# Editing a minibinder against a bacterial HIRAN domain-containing protein

The target was a HIRAN domain-containing protein from bacteria.

Target sequence: MSHEIIPVSPELLALIGTEGINALGLPKREIFLLDIVVAGTSFCPIVQELYPTLLPDTVLRMVRQPPNEHDENAIAIYYEEHRIGYVPQELNLVISRLMDAGKEFYARVVQVKKIHEWVRISAKLFMIE

Starting binder sequence: SEDERDLRSYQKNSRILQARLAEAQAGEADDESEEERRERIRVLRELLAFVDEMMREIRARLQ

The two are predicted to dock like this:
């Protein structure tokens, strides 16, 4: 059974703040690009409380951060109002440039594992077109 | 220099994107429809073309 590209749901649009229609007048759609592991969760203590709520397919916002001397390309990842980490630094340059040019990105949780003290969050990265 | 740092970062981005593109072209994703795979390939190629152009521009400046 084949699966077609699915238009972005109204609930997702409300969470990521995008209009529902693209430049061609068609419903916006999500395009899966690649898997990531959320970086820097250890710097976000709230994750220790939140991780049980990060179920598969939970929507995560990607928020471009202002440039700074440590990572001028930083992209934070949020669950609701809580920062839970960042896009891996090795991916930041290309993604940040595209976000600065107006491309819309978000992520969906795949799996959350607690390994001793660490909360490992696997996610899929999507572009909205 | 800043250009040399950016070049190394784009080179890393290129390697990551090339690996993901190869996986998509091989059809290795279990839950992906043909249309989803085709669109992922299209966008990954566009991202790679963007990265390749950026690297060409940086290399030209470093000459």
């Amino acid at each position: 059974m084949s699966h077609e590209i699915i238009p972005v749901s109204p609930e997702l649009l409300a969470l990521i703040g995008t209009e529902g229609i693209n430049a061609l007048g068609l419903p916006k759609r999500e395009i899966f690009l690649l898997d990531i592991v959320v970086a820097g969760t250890s710097f976000c203590p709230i994750v220790q409380e939140l991780y049980p709520t990060l179920l598969p397919d939970t929507v995560l916002r990607m928020v471009r951060q202002p440039p700074n001397e440590h990572d001028e390309n930083a992209i934070a990842i949020y669950y609701e109002e809580h920062r839970i980490g960042y896009v891996p630094q090795e991916l930041n340059l290309v993604i940040s440039r595209l976000m600065d040019a107006g491309k819309e990105f978000y992520a969906r949780v795949v799996q959350v594992k607690k390994i001793h003290e660490w909360v490992r969050i696997s996610a899929k990265l999507f572009m909205i077109e | 220099s800043e250009d040399e740092r950016d070049l190394r970062s784009y080179q890393k981005n290129s390697r990551i994107l090339q690996a993901r593109l190869a996986e998509a072209q091989a059809g290795e994703a279990d839950d992906e429809s043909e249309e989803e795979r085709r669109e992922r390939i299209r966008v990954l190629r566009e991202l790679l073309a963007f990265v390749d152009e950026m690297m060409r521009e940086i290399r030209a400046r470093l000459q």

Nothing here was measured in an experiment: all structures and binding effects are computational predictions.

## Round 1: Position 32

With E to L at position 32, the predicted bond with the target was stronger than in the starting design. In this binder loop, glutamate had only grazed the target's F32, whereas leucine packed against it. A nonpolar side chain probably made a better partner for the aromatic ring than a charged one. The binder's R40 also gained a hydrogen bond to the backbone of target L33, while its S33 left target H3. This variant became the parent sequence.

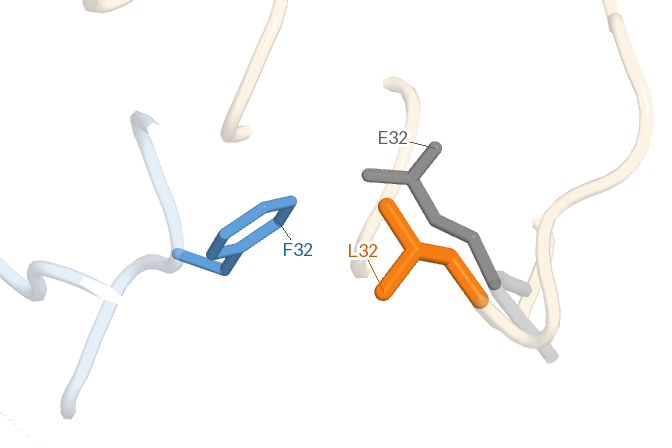
E to L at position 32 beside target F32, with the old side chain in gray, the new one in orange and the target in blue. These views use one predicted model apiece and draw its polar contacts as dashes; some don't hold up in repeat predictions, and the text doesn't count them.

## Round 2: Positions 39, 40 and 42

In the variant with E to W at position 39, R to V at position 40 and R to N at position 42, the modeled interaction was weakened. These second-helix residues had supplied salt bridges, from E39 to target R29 and from R42 to target E129, as well as R40's backbone hydrogen bond. All were lost, and the binder adopted a different pose. W39 lay against target L15, T18, L98 and M127, N42 met target L15, and V40 hardly reached the target. The new packing apparently did not repay the losses, and the edits were discarded.

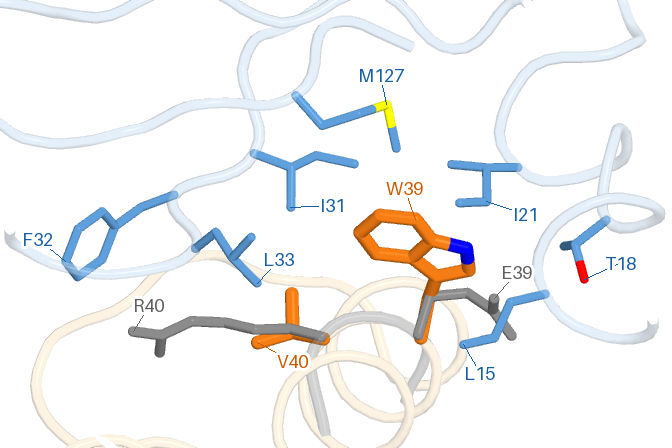
E to W at position 39 and R to V at position 40 with target L15, T18, I21, I31, F32, L33 and M127, the old binder overlaid on the new pose.

## Round 3: Positions 2, 13 and 24

The edits were E to K at position 2, N to E at position 13 and A to S at position 24, all in the first helix. Their predicted effect was a tighter hold on the target. E2 had sat near the like-charged target E72; K2 formed a salt bridge with it, though it also lay near target R97. Position 24 made no lasting contact either way.

N13 had hydrogen-bonded to the backbone of target E90 and V94. E13 bonded to the backbone of target N92, L93 and V94, and its packing extended across E90, L91, L93 and V94. That stretch begins a target helix, where exposed backbone NH groups typically welcome a carboxylate. Either this fit or the charge reversal could explain the gain, as neither was tested alone. All three edits entered the parent sequence.

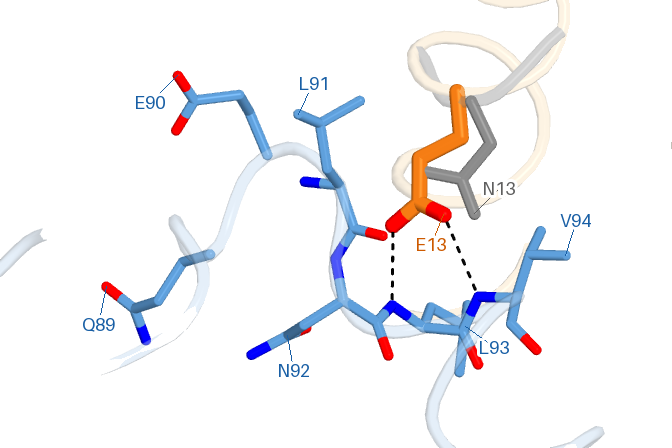
N to E at position 13 with target Q89, E90, L91, N92, L93 and V94.

## Round 4: Position 40

For R to Q at position 40, the model indicated essentially unaltered binding. Glutamine stopped packing against target L33 but kept both the hydrogen bond to its backbone and the contact with target F32. This suggested that a hydrogen-bond donor could serve here without a positive charge. The parent sequence kept R40.

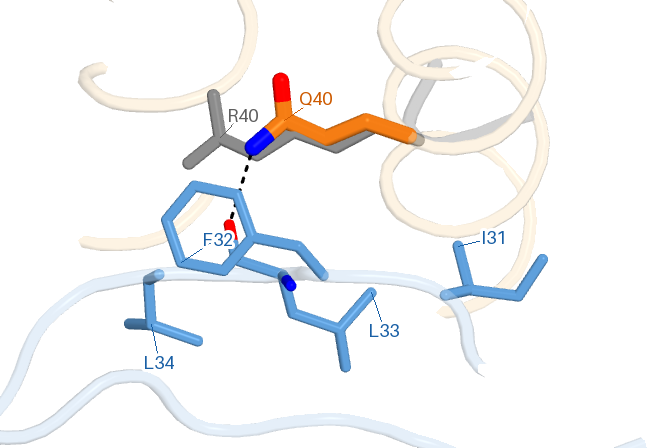
R to Q at position 40 with target I31, F32, L33 and L34.

## Round 5: Position 29

Under A to V at position 29, interaction with the target was expected to be largely unaffected. Alanine in this binder loop had made no stable contact, and valine merely brushed target F32. So marginal a touch probably buried too little surface to matter, and the edit was not kept.

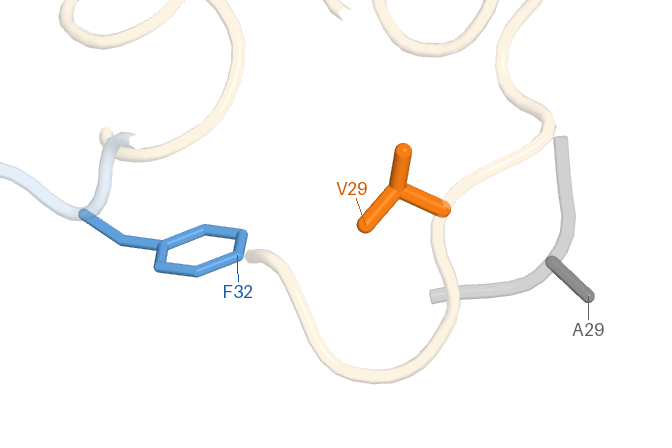
A to V at position 29 near target F32, the old binder overlaid on the new pose.

## Round 6: Positions 10, 39 and 42

The modeled complex suggested that Y to I at position 10, E to Q at position 39 and R to K at position 42 together loosened binding relative to the parent sequence. I10 still touched target L93 and V94, as tyrosine had, but Q39 and K42 lost steady contact, ending the salt bridges to target R29 and E129. The binder shifted: its E13 no longer packed on target E90 and L93, while its I16 and L17 met target L34 and L33. Either the smaller residue at 10 or the lost charge pairs might have been responsible. The variant was dropped.

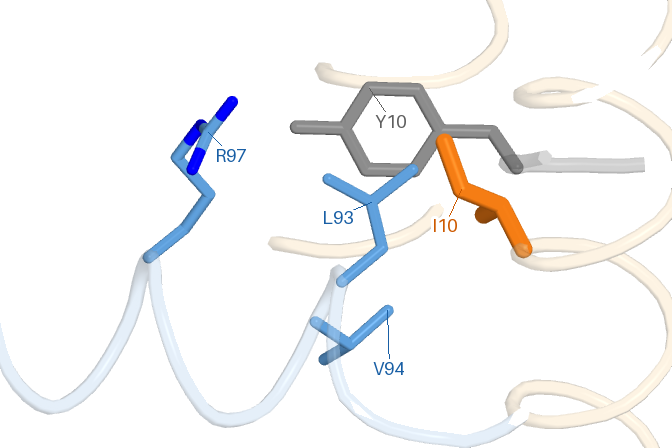
Y to I at position 10 with target L93, V94 and R97.

## Round 7: Position 39

With E to D at position 39, the predicted bond was about as strong as in the parent sequence. The shorter acid still paired with target R29 and packed on target I31, and it no longer lay close to the like-charged target E129. Side-chain length seemed to matter little between these acids. E39 stayed.

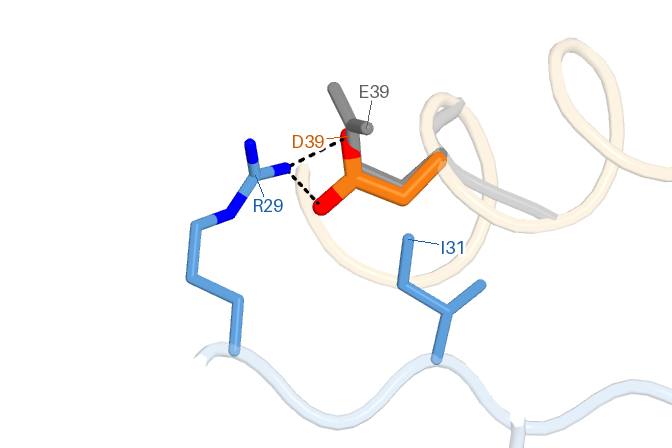
E to D at position 39 with target R29 and I31.

## Round 8: Position 20

In the variant with R to V at position 20, the modeled interaction was preserved. Both side chains packed against target L34 from the first helix. Arginine had formed no salt bridge there, which may explain why its charge was dispensable. The parent sequence was unchanged.

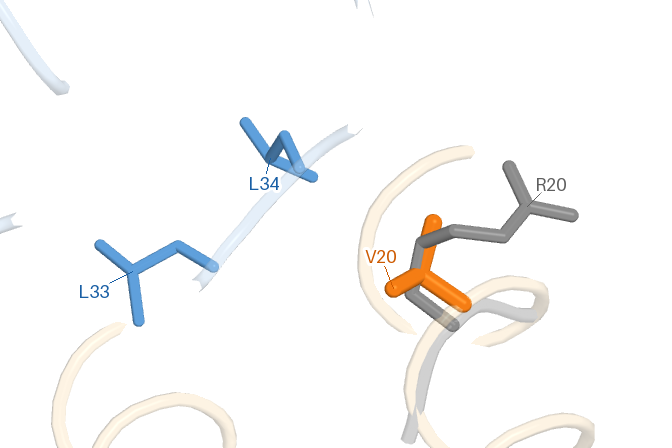
R to V at position 20 with target L33 and L34.

## Round 9: Position 10

The edit was Y to V at position 10, and its predicted effect was a looser hold. Valine touched the same target residues as tyrosine, L93 and V94, but neighboring contacts rearranged much as in round 6. The binder's E13 lost its packing on target E90 and L93, while its K12, I16 and L17 met target L91, L34 and L33, respectively. Because this edit stood alone, it implicated position 10 directly: the large ring probably helped seat the first helix in a way that a small branched side chain could not. Y10 was retained.

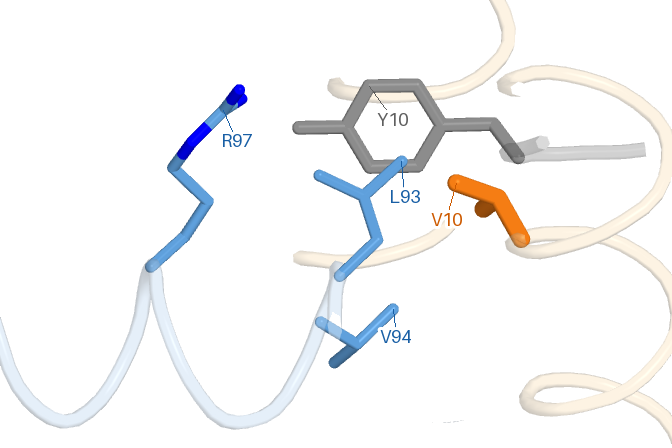
Y to V at position 10 with target L93, V94 and R97.

## Round 10: Positions 9, 10 and 39

For S to W at position 9, Y to I at position 10 and E to Y at position 39, the model indicated severely impaired binding. In the parent sequence, S9 and Y10 had rested on target L93, and E39 had paired with target R29. The variant could not be placed reliably, so its contacts offered no explanation. Crowding by the new rings, on top of losing Y10, was one possibility. The edits were abandoned.

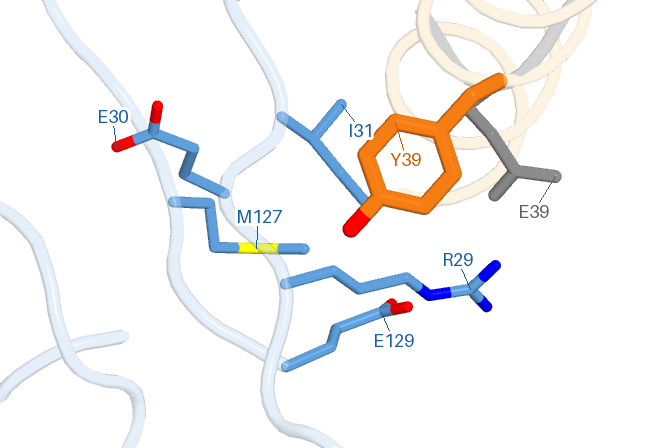
E to Y at position 39 with target R29, E30, I31, M127 and E129, the variant overlaid on the earlier design's pose.

## Round 11: Position 51

Under V to M at position 51, the interaction was expected to stay about the same. This second-helix position packed on target V94 with either side chain. The binder's F50 gained contact with that valine while its Y10 and E13 stopped packing on it, so nonpolar contact seemed to be redistributed rather than increased. V51 remained.

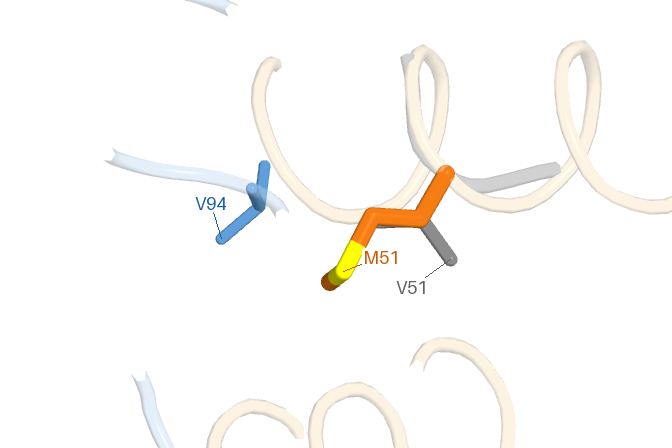
V to M at position 51 beside target V94.

## Round 12: Position 16

The modeled complex suggested that I to K at position 16 did not appreciably change binding. Isoleucine had packed on target L91 from the first helix. Lysine only skimmed target E90 and L91, forming no salt bridge with the glutamate. The isoleucine contact thus appeared to contribute little, and the edit was not adopted.

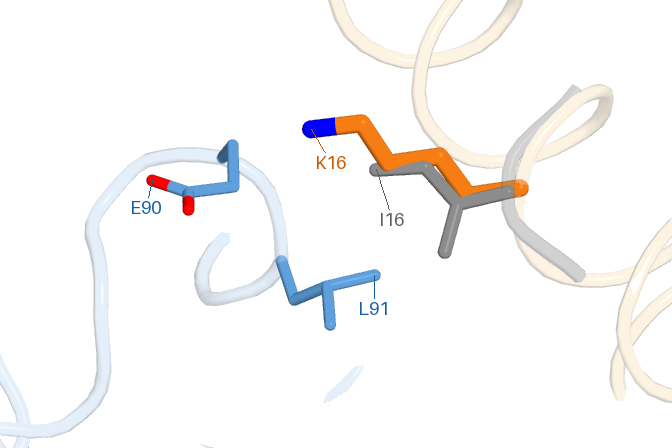
I to K at position 16 with target E90 and L91.

## Round 13: Positions 2, 13 and 43

With K to T at position 2, E to D at position 13 and V to L at position 43, the predicted bond was far weaker than in the parent sequence. T2 lost the salt bridge to target E72, although the binder's R5 picked one up. L43 kept valine's partners, target I31, L33 and M127. D13 retained only its packing and backbone hydrogen bond at target V94. Aspartate, one carbon shorter than glutamate, plausibly could not reach the rest of that backbone, though the other edits may have shared in the loss. None was carried forward.

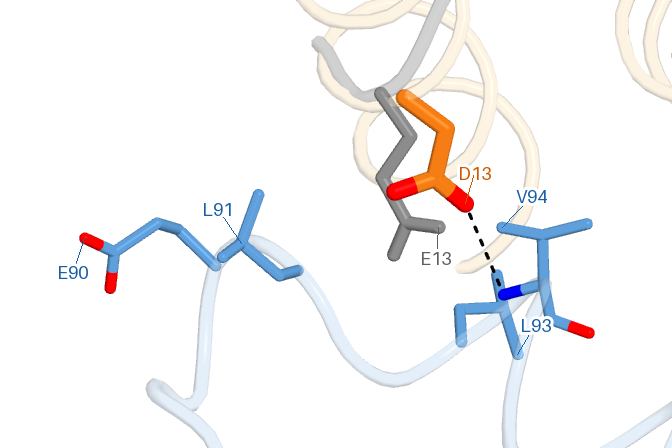
E to D at position 13 with target E90, L91, L93 and V94, the old binder overlaid on the new pose.

## Round 14: Position 20

In the variant with R to N at position 20, the predicted interaction was maintained. Asparagine packed on target L34, just as arginine and valine had. With charged, nonpolar and polar residues faring alike, this contact appeared undemanding. R20 stayed in the parent sequence.

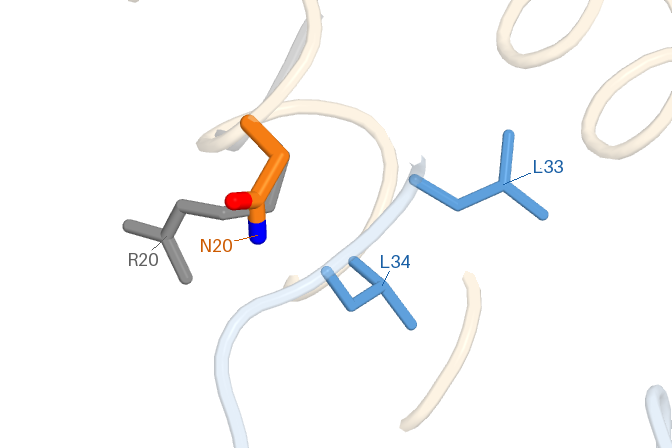
R to N at position 20 with target L33 and L34.

## Round 15: Positions 2, 10 and 50

The edits were K to Q at position 2, Y to H at position 10 and F to Y at position 50, and the computed hold on the target was looser. Q2 gave up the salt bridge to target E72, and H10 kept target L93 but lost V94. Y50 still packed on target R97 but exchanged target L98 for L12 and V94. The binder's E13 also lost its hydrogen bond to the backbone of target L93. More polar rings may have suited this largely nonpolar surface poorly, but their effects could not be separated from the lost salt bridge. The variant was set aside.

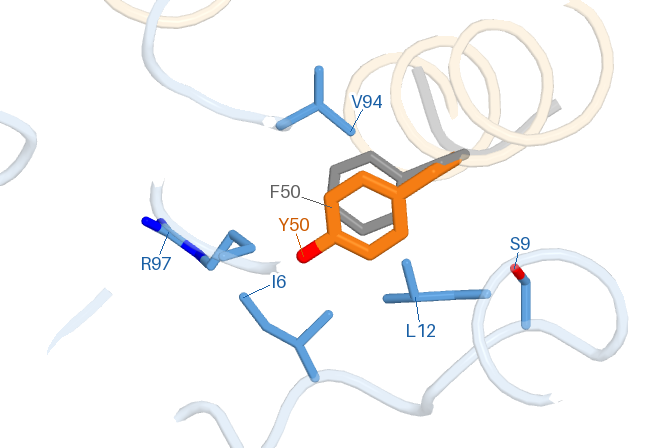
F to Y at position 50 with target I6, S9, L12, V94 and R97, the old binder overlaid on the new pose.

## Round 16: Positions 10, 39 and 47

For Y to F at position 10, E to S at position 39 and L to I at position 47, the model indicated little change in binding. F10 preserved the packing on target L93 and V94, suggesting that the ring mattered more than the hydroxyl. S39 kept contact with target I31 but lost the salt bridge to R29. I47 packed on target L33 and L98, which leucine had only grazed. Either that salt bridge was worth little or the added packing offset its loss. The parent sequence stood.

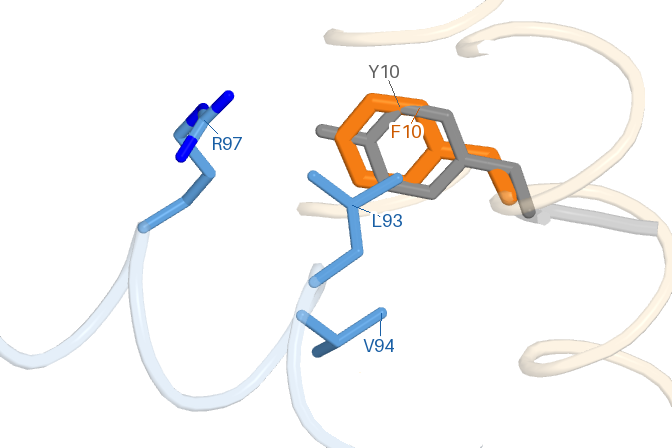
Y to F at position 10 with target L93, V94 and R97.

## Round 17: Position 16

Under N in place of I at position 16, the interaction was expected to be essentially unaffected. Asparagine traded isoleucine's packing on target L91 for glancing contacts with target L34 and L91. As with lysine, close packing here seemed optional. The edit was not kept.

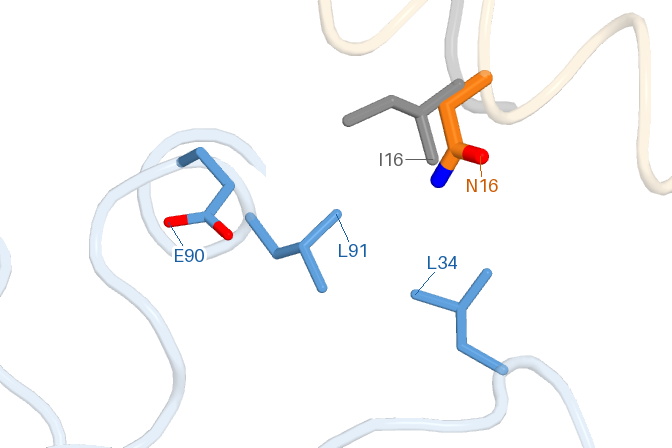
I to N at position 16 with target L34, E90 and L91.

## The best design

The best design came from round 3. It carried E to K at position 2, N to E at position 13, A to S at position 24 and E to L at position 32. It had a confidently modeled interface and was predicted to bind far better than the starting design.

Final binder sequence: SKDERDLRSYQKESRILQARLAESQAGEADDLSEEERRERIRVLRELLAFVDEMMREIRARLQ

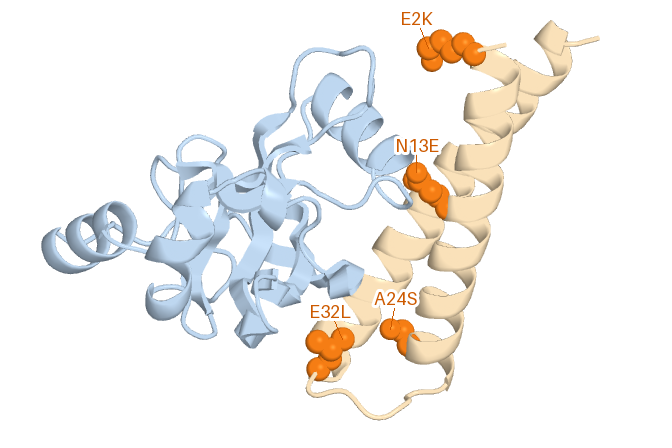
The whole final complex, with the target in pale blue, the binder in pale orange and the side chains that differ from the start as orange spheres.

## What this target wants from a binder

On the binder's first helix, the predictions favored a large, hydrophobic aromatic residue at position 10, tyrosine or probably phenylalanine, against target L93 and V94. They also favored glutamate at 13, reaching the backbone of target N92 to V94, together with lysine at 2 opposite target E72, although those two were never tested separately. In the loop, leucine at 32 against target F32 was the only edit predicted to improve binding by itself.

On the second helix, the preferred model placed nonpolar residues at 43, 50 and 51 over target I31, L33, M127, L98 and V94. Arginine or glutamine at 40 could bond to the backbone of target L33. An acid at 39 and arginine at 42 matched target R29 and E129, though serine was tolerated at 39 alongside other edits. Binder positions 16, 20 and 29 accepted the replacements tried without predicted benefit.

The predictions argued most directly against a small branched residue at position 10. Less certainly, because the edits came in groups, they disfavored shortening E13, removing the charge at 2, giving up the salt bridges at 39 and 42 together, and placing bulky rings at 9 or 39.